Q: The target is the 10 kDa chaperonin from Thermomonosporaceae, possibly just one domain of it: MAIEEIGLKQGTQTYIDKEMKIGLVGARKGNNDRPPEVALYVKDDRERDLILRPGDTFLVGNQTWRLERVDEAGVDKLGAVFARIE

The starting design is a 73-residue minibinder: QTETVYVDPNEKNPNEFFIFVGGVRLHVEKQSDGSYRVTARIEPGFADFDELTVTIVKKDGSTITVKIRRLPN

In silico complex, binder last:
């Protein structure tokens, strides 16, 4: 039940509203021993780097977002899909 | 390793912006003398380069070239 979904390729960024942004610093597919992971830059009234796994939630301003999955996004590049869940 | 990246067209401040590439966040700040200060934060575990050359294309079409070298350890 997502209000909105955003896909980011590794090395891209997007604004959430006019003043807040997220940037996909890096992504890794998991293996048998480790889940997929994402390094995400988040800027609202603060800025921070987050290490996320699918299912993890995080705030951007008053909005609750969740990392849904890590996908292939072209030749030798990964991407991540995020959903706003409120 | 070389990458070409474009400044986000929605970036509000032409004198201060971020570039994300190869597990690196670059903070670009134009100085009063017209030069650029570039600060790099490398995310451990997500960067796999020894040296990365980034050509940043600004909105006006001009470029900034930055070379990032990972230090040992």
């Amino acid at each position: 039940m997502a209000i909105e979904e955003i896909g980011l390729k590794q090395g891209t960024q997007t604004y959430i509203d006019k003043e807040m942004k997220i940037g996909l610093v890096g992504a890794r597919k998991g293996n048998n021993d480790r889940p997929p992971e994402v390094a995400l830059y988040v800027k609202d009234d603060r800025e921070r780097d987050l290490i996320l796994r699918p299912g993890d939630t995080f705030l951007v301003g008053n909005q609750t977002w969740r990392l849904e999955r890590v996908d292939e996004a072209g030749v030798d590049k990964l991407g991540a899909v995020f959903a706003r869940i409120e | 390793q070389t990458e070409t990246v474009y400044v986000d067209p929605n970036e509000k401040n032409p004198n201060e912006f971020f570039i994300f590439v190869g597990g690196v966040r670059l903070h670009v700040e134009k100085q009063s003398d017209g030069s650029y200060r570039v600060t790099a934060r490398i995310e451990p575990g997500f960067a796999d380069f020894d040296e990365l050359t980034v050509t940043i294309v600004k909105k006006d079409g001009s470029t900034i070239t930055v070379k990032i070298r990972r230090l040992p350890n």

What is the site like?

A: It lies mostly on the target's strands. Val25, Ala27, Ala39, Tyr41 and Ile51 offer nonpolar surface, alongside polar Gln13, basic Lys21 and Arg28, and acidic Glu37, Glu47 and Asp49. All structures and outcomes here are computed, with no experiment to confirm them.

Q: What happens with R41I in the binder's fourth strand and F46Q in a loop?

A: The starting design, our baseline, has no reliable placement on the target, so its contacts are unknown. This mutant ranks worse, and its own placement is uncertain too.

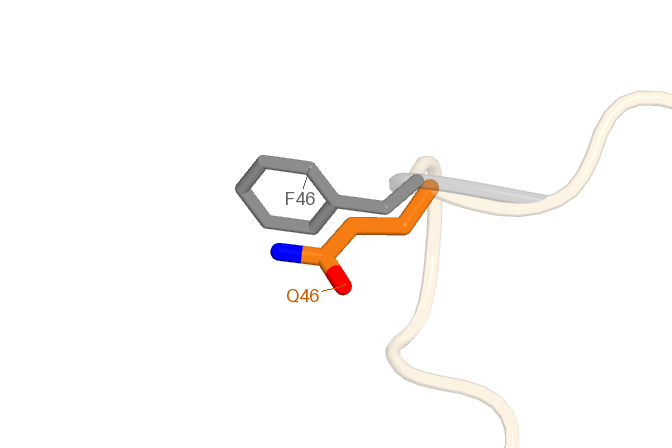
F46Q, with the old binder overlaid on the new pose, shows the old side chain in gray and the new in orange; target residues, elsewhere blue, are too distant to draw. Only one of the repeated predictions is pictured each time, with dashes for its possible hydrogen bonds; the discussion ignores those that don't recur across predictions.

Q: And R25A in the third strand, with R41F?

A: Neither arginine has known partners, and the pair is computed to be unfavorable. Two positive charges go, but no dependable pose shows whether that matters.

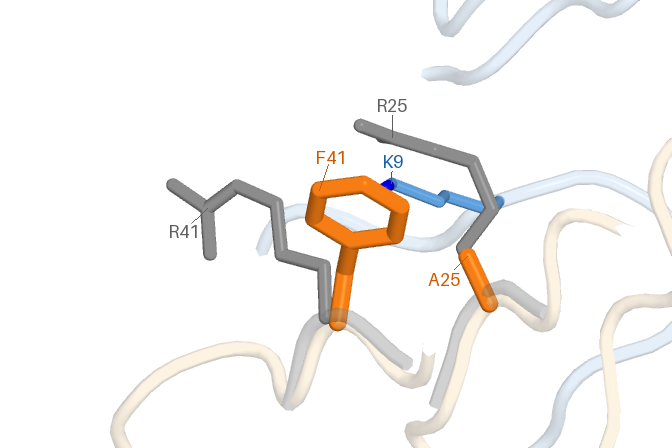
R25A and R41F near target Lys9, with the old binder overlaid on the new pose.

Q: What about the loop swaps D8L and E11K?

A: Trading these two acids for leucine and lysine is a predicted loss. The binder's position remains unresolved.

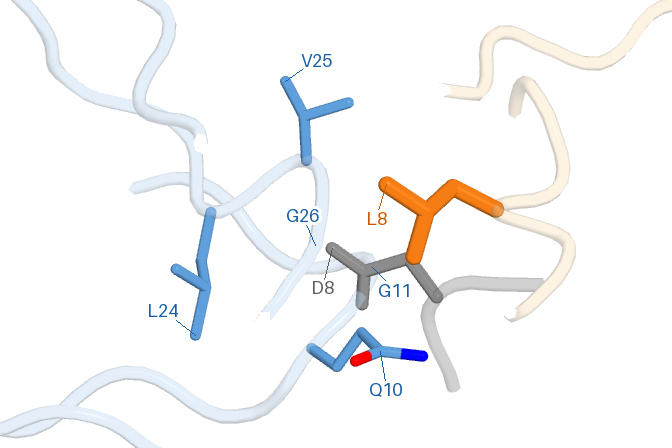
D8L near target Leu24 and Val25, with the old binder overlaid on the new pose.

Q: Suppose that loop takes N10W and E11W?

A: Two polar side chains become bulky rings, and the mutant ranks worse, again without trustworthy contacts.

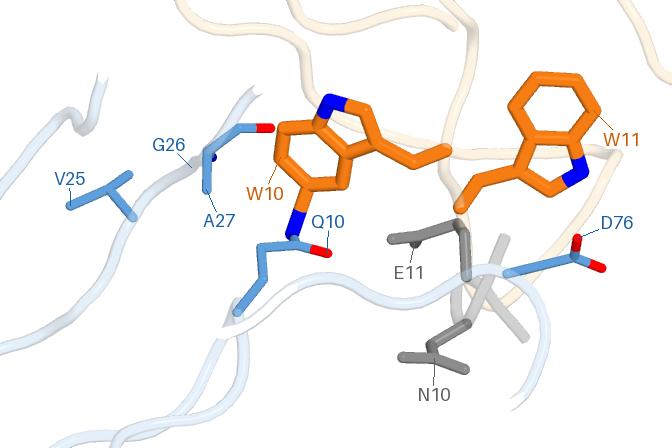
N10W and E11W near target Val25 and Ala27, with the old binder overlaid on the new pose.

Q: How does K12H fare with F20Q in the second strand?

A: Replacing the loop lysine and the strand's aromatic ring is predicted to be damaging. The structure is too uncertain to say why.

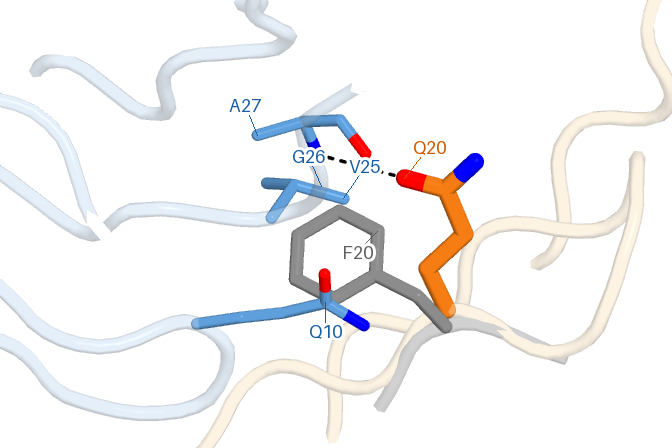
F20Q near target Gln10 and Val25, with the old binder overlaid on the new pose.

Q: And F18N with A40V?

A: The second strand loses a ring and the fourth gains a little bulk. The rank is about unchanged and the pose still doubtful, so neither swap is kept.

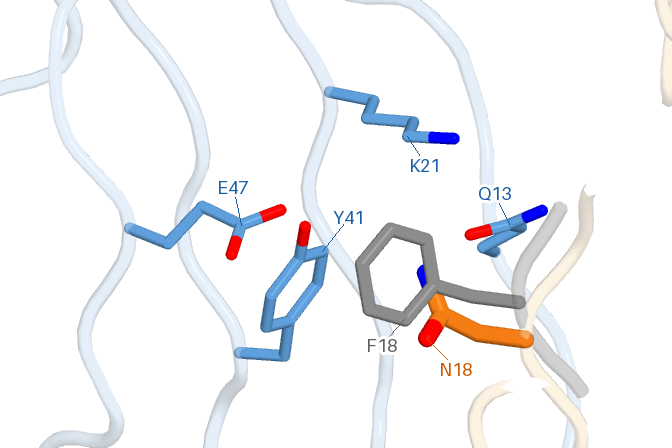
F18N beside target Gln13, Lys21, Tyr41 and Glu47.

Q: What do E11V and F20L do?

A: An acid and an aromatic residue both become aliphatic, which is computed to be unfavorable. No credible interface emerges to explain it.

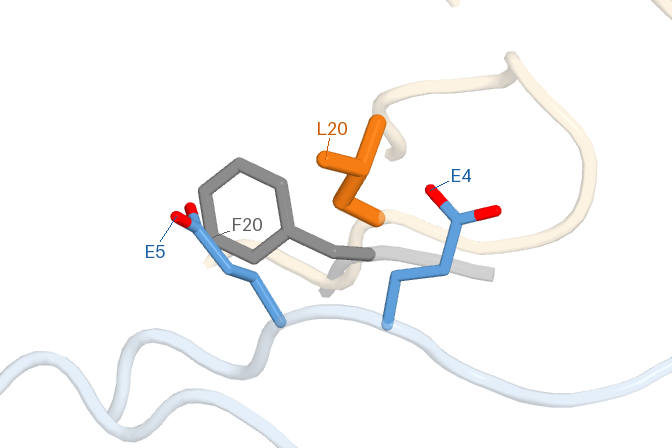
F20L near target Glu4 and Glu5, with the old binder overlaid on the new pose.

Q: How about D8N with F46W?

A: One loop loses a charge and another gets a larger ring. This ranks worse, with no settled pose, and the starting design remains the baseline.

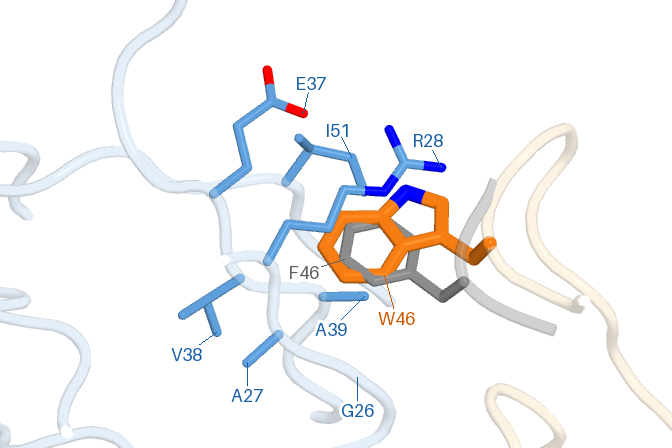
F46W beside target Arg28, Glu37, Ala39 and Ile51.

Q: What if F18N is paired with R41F?

A: The old contacts are unknown at both positions. The mutant ranks far better and becomes the baseline, now with a confident placement. Binder Asn18 hydrogen-bonds to target Tyr41 and rests against it, while binder Phe41 only grazes target Asp49. These modest contacts hardly explain so large a gain. Neither swap brought a gain with its earlier partner, so the combination may matter.

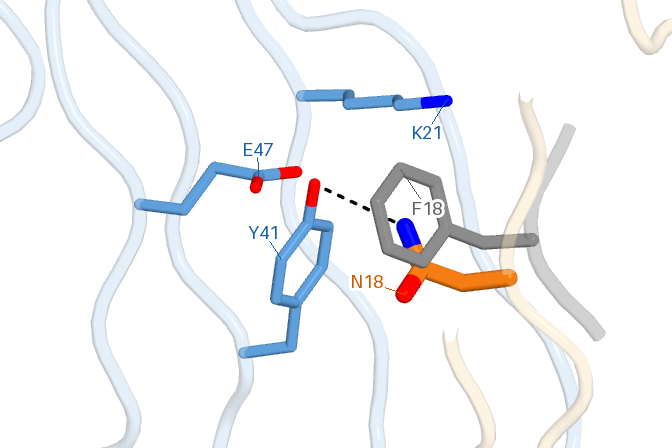
F18N beside target Lys21, Tyr41 and Glu47.

Q: From there, what about E11K and F20N?

A: Binder Glu11 forms a salt bridge with target Lys21, and binder Phe20 covers target Gly11, Gln13, Gly23, Val25 and Tyr41. Swapping both is a large predicted loss, and the pose becomes unreliable. Lysine could repel the target's lysine, and asparagine probably cannot cover the ring's patch.

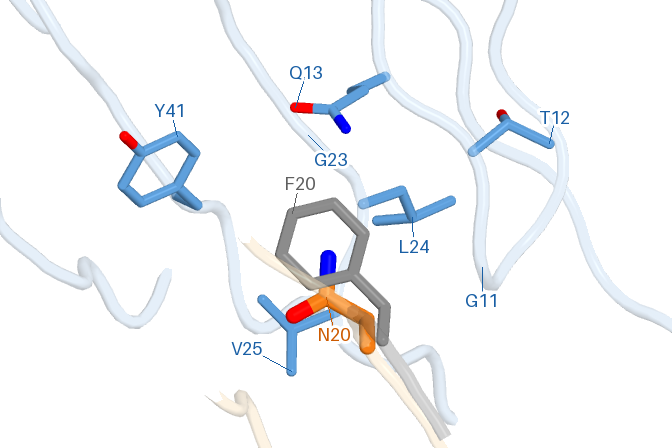
F20N overlaid on the baseline pose, near target Gln13, Gly23, Val25 and Tyr41.

Q: And N18M with the loop swap G23W?

A: Binder Asn18 has its hydrogen bond to target Tyr41, and binder Gly23 just brushes target Val25. The pair is predicted to be tolerated, ranking about level, and is not kept.

Methionine still leans on target Tyr41. Tryptophan lies against target Gly26, Ala27, Arg28, Val38 and Ala39, and its backbone hydrogen-bonds to that of target Val25. However, binder Lys12 loses contact with target Tyr15 and Lys18, so gains and losses may cancel.

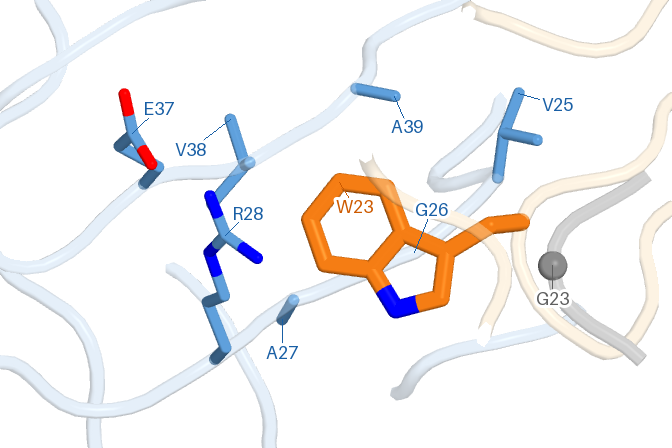
G23W beside target Val25, Ala27, Arg28 and Ala39.

Q: What comes of E11Y and F20T?

A: These again replace the binder's partner for target Lys21 and its ring over target Gly23 and Val25. The mutant ranks far worse and cannot be placed with confidence. Tyrosine lacks the charge and threonine the broad face, so either could be responsible.

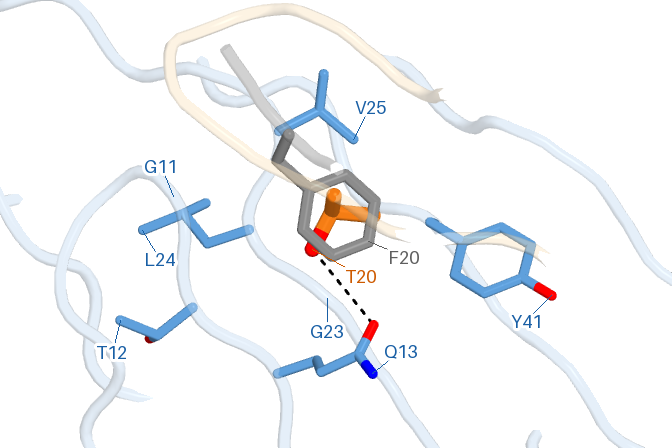
F20T beside target Gln13, Gly23, Val25 and Tyr41.

Q: How does N18S do with H27K in the third strand?

A: Binder Asn18 contacts target Tyr41, while binder His27 scarcely reaches target Glu47. The pair is predicted to be advantageous and becomes the baseline. Binder Lys27 now forms a salt bridge with that glutamate. Binder Ser18 gives up the tyrosine contact, and its backbone hydrogen-bonds to target Gln13. The new charge pair is a plausible cause, though neither swap is seen alone.

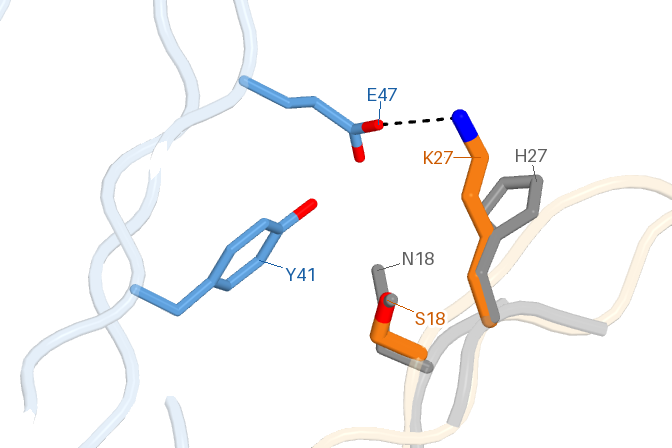
N18S and H27K beside target Tyr41 and Glu47.

Q: What about E11D with F41R?

A: Binder Glu11 pairs with target Lys21, and binder Phe41 lightly touches target Asp49. The result is computed to be strongly unfavorable. Yet aspartate keeps the salt bridge, and arginine adds one to target Asp49. Elsewhere, binder Lys12 stops packing against target Tyr15, and binder Ser18 loses its hydrogen bond. That hints at a shifted fit, but the contacts do not explain the size of the loss.

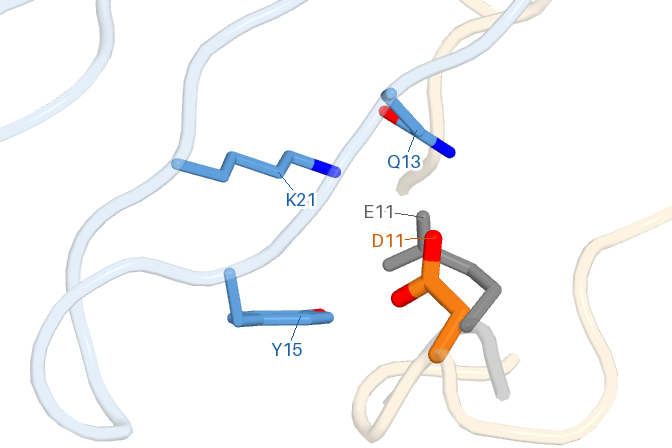
E11D beside target Gln13, Tyr15 and Lys21.

Q: And G23W with F46H?

A: Binder Gly23 skims target Gln10 and Val25, while binder Phe46 spreads over target Gly26, Ala27, Arg28, Glu37, Val38, Ala39 and Ile51. The change is predicted to be roughly neutral, so the baseline stays. Histidine makes only a hydrogen bond to target Glu37, while tryptophan takes over much of the vacated patch. One ring may be standing in for another.

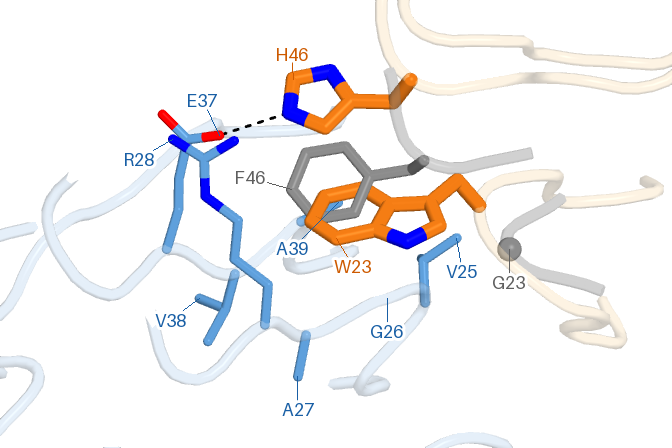
F46H and G23W beside target Ala27, Glu37, Val38 and Ala39.

Q: What happens with F20G and R25M?

A: Binder Phe20 and Arg25 both press against target Val25 and Tyr41, and the arginine also forms a salt bridge with target Asp49. Replacing them is predicted to be severely damaging, leaving no dependable pose. The mutant probably loses both packing and a charge pair, and glycine may also loosen the strand.

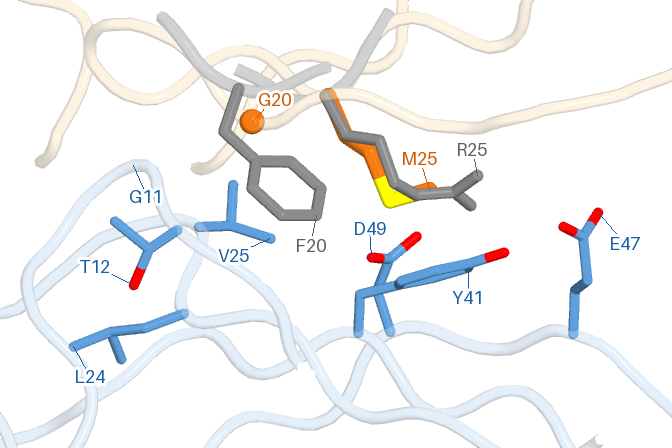
F20G and R25M overlaid on the baseline pose, near target Val25, Tyr41 and Asp49.

Q: How about F20Y with the loop swap E43I?

A: Binder Phe20 covers its usual patch, and binder Glu43 lies against target Ile51, close to the like charge of target Asp49. This mutant ranks better and becomes the baseline.

Binder Tyr20 keeps the ring's packing and adds a hydrogen bond to target Gln13. Binder Asp8 and Glu11 also gain contacts with that glutamine, while binder Ser18 loses its own. Binder Ile43 nestles against target Val25, Ala39, Asp49 and Ile51. Relieved repulsion, wider packing and the new hydrogen bonds could all contribute.

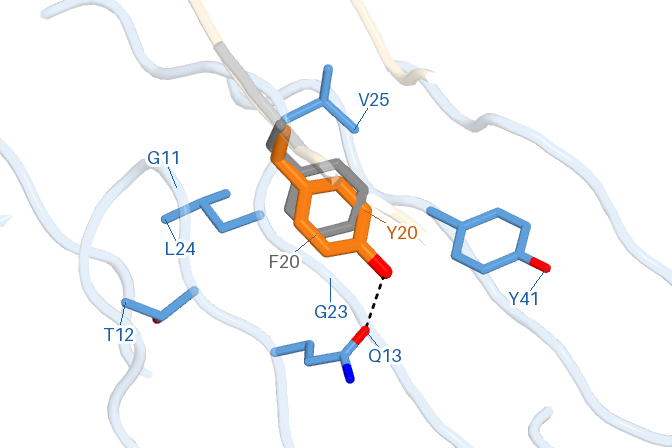
F20Y beside target Gln13, Gly23, Val25 and Tyr41.

Q: Which design ranks best overall?

A: That one, which carries F18S, F20Y, H27K, R41F and E43I. It ranks far better than the start and has a confident predicted interface: QTETVYVDPNEKNPNEFSIYVGGVRLKVEKQSDGSYRVTAFIIPGFADFDELTVTIVKKDGSTITVKIRRLPN

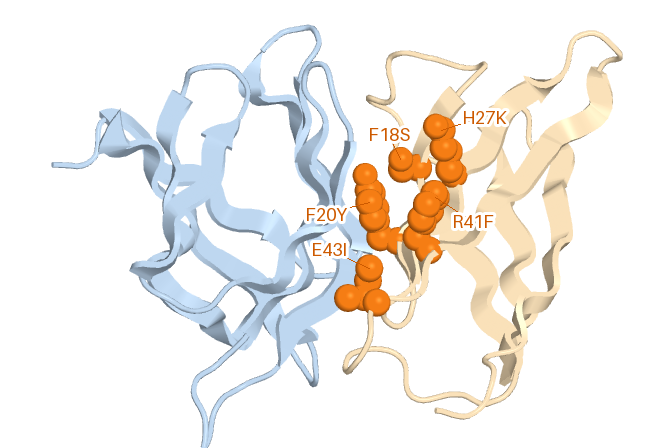
The final complex, with the target pale blue, the binder pale orange and side chains that differ from the start as orange spheres.

Q: So what does this target want from a binder?

A: The predictions favor nonpolar cover for its strands, supported by matched charges. On the binder, that means an aromatic ring at 20, with tyrosine also bonding to target Gln13, a hydrophobic residue at 43, and phenylalanine at 46, although tryptophan at 23 may substitute. Binder Glu11, Arg25 and Lys27 pair with target Lys21, Asp49 and Glu47, respectively. Binder Asp8, Lys12 and Gly45 add hydrogen bonds.

The best-ranked designs also have a small polar residue at 18 and phenylalanine at 41, for reasons the contacts leave unclear. Because the swaps come in pairs, advice on single positions is inference. Within that limit, the predictions favor keeping Glu11 and avoiding a small or nonaromatic residue at 20, arginine at 41, and an acid at 43 beside target Asp49.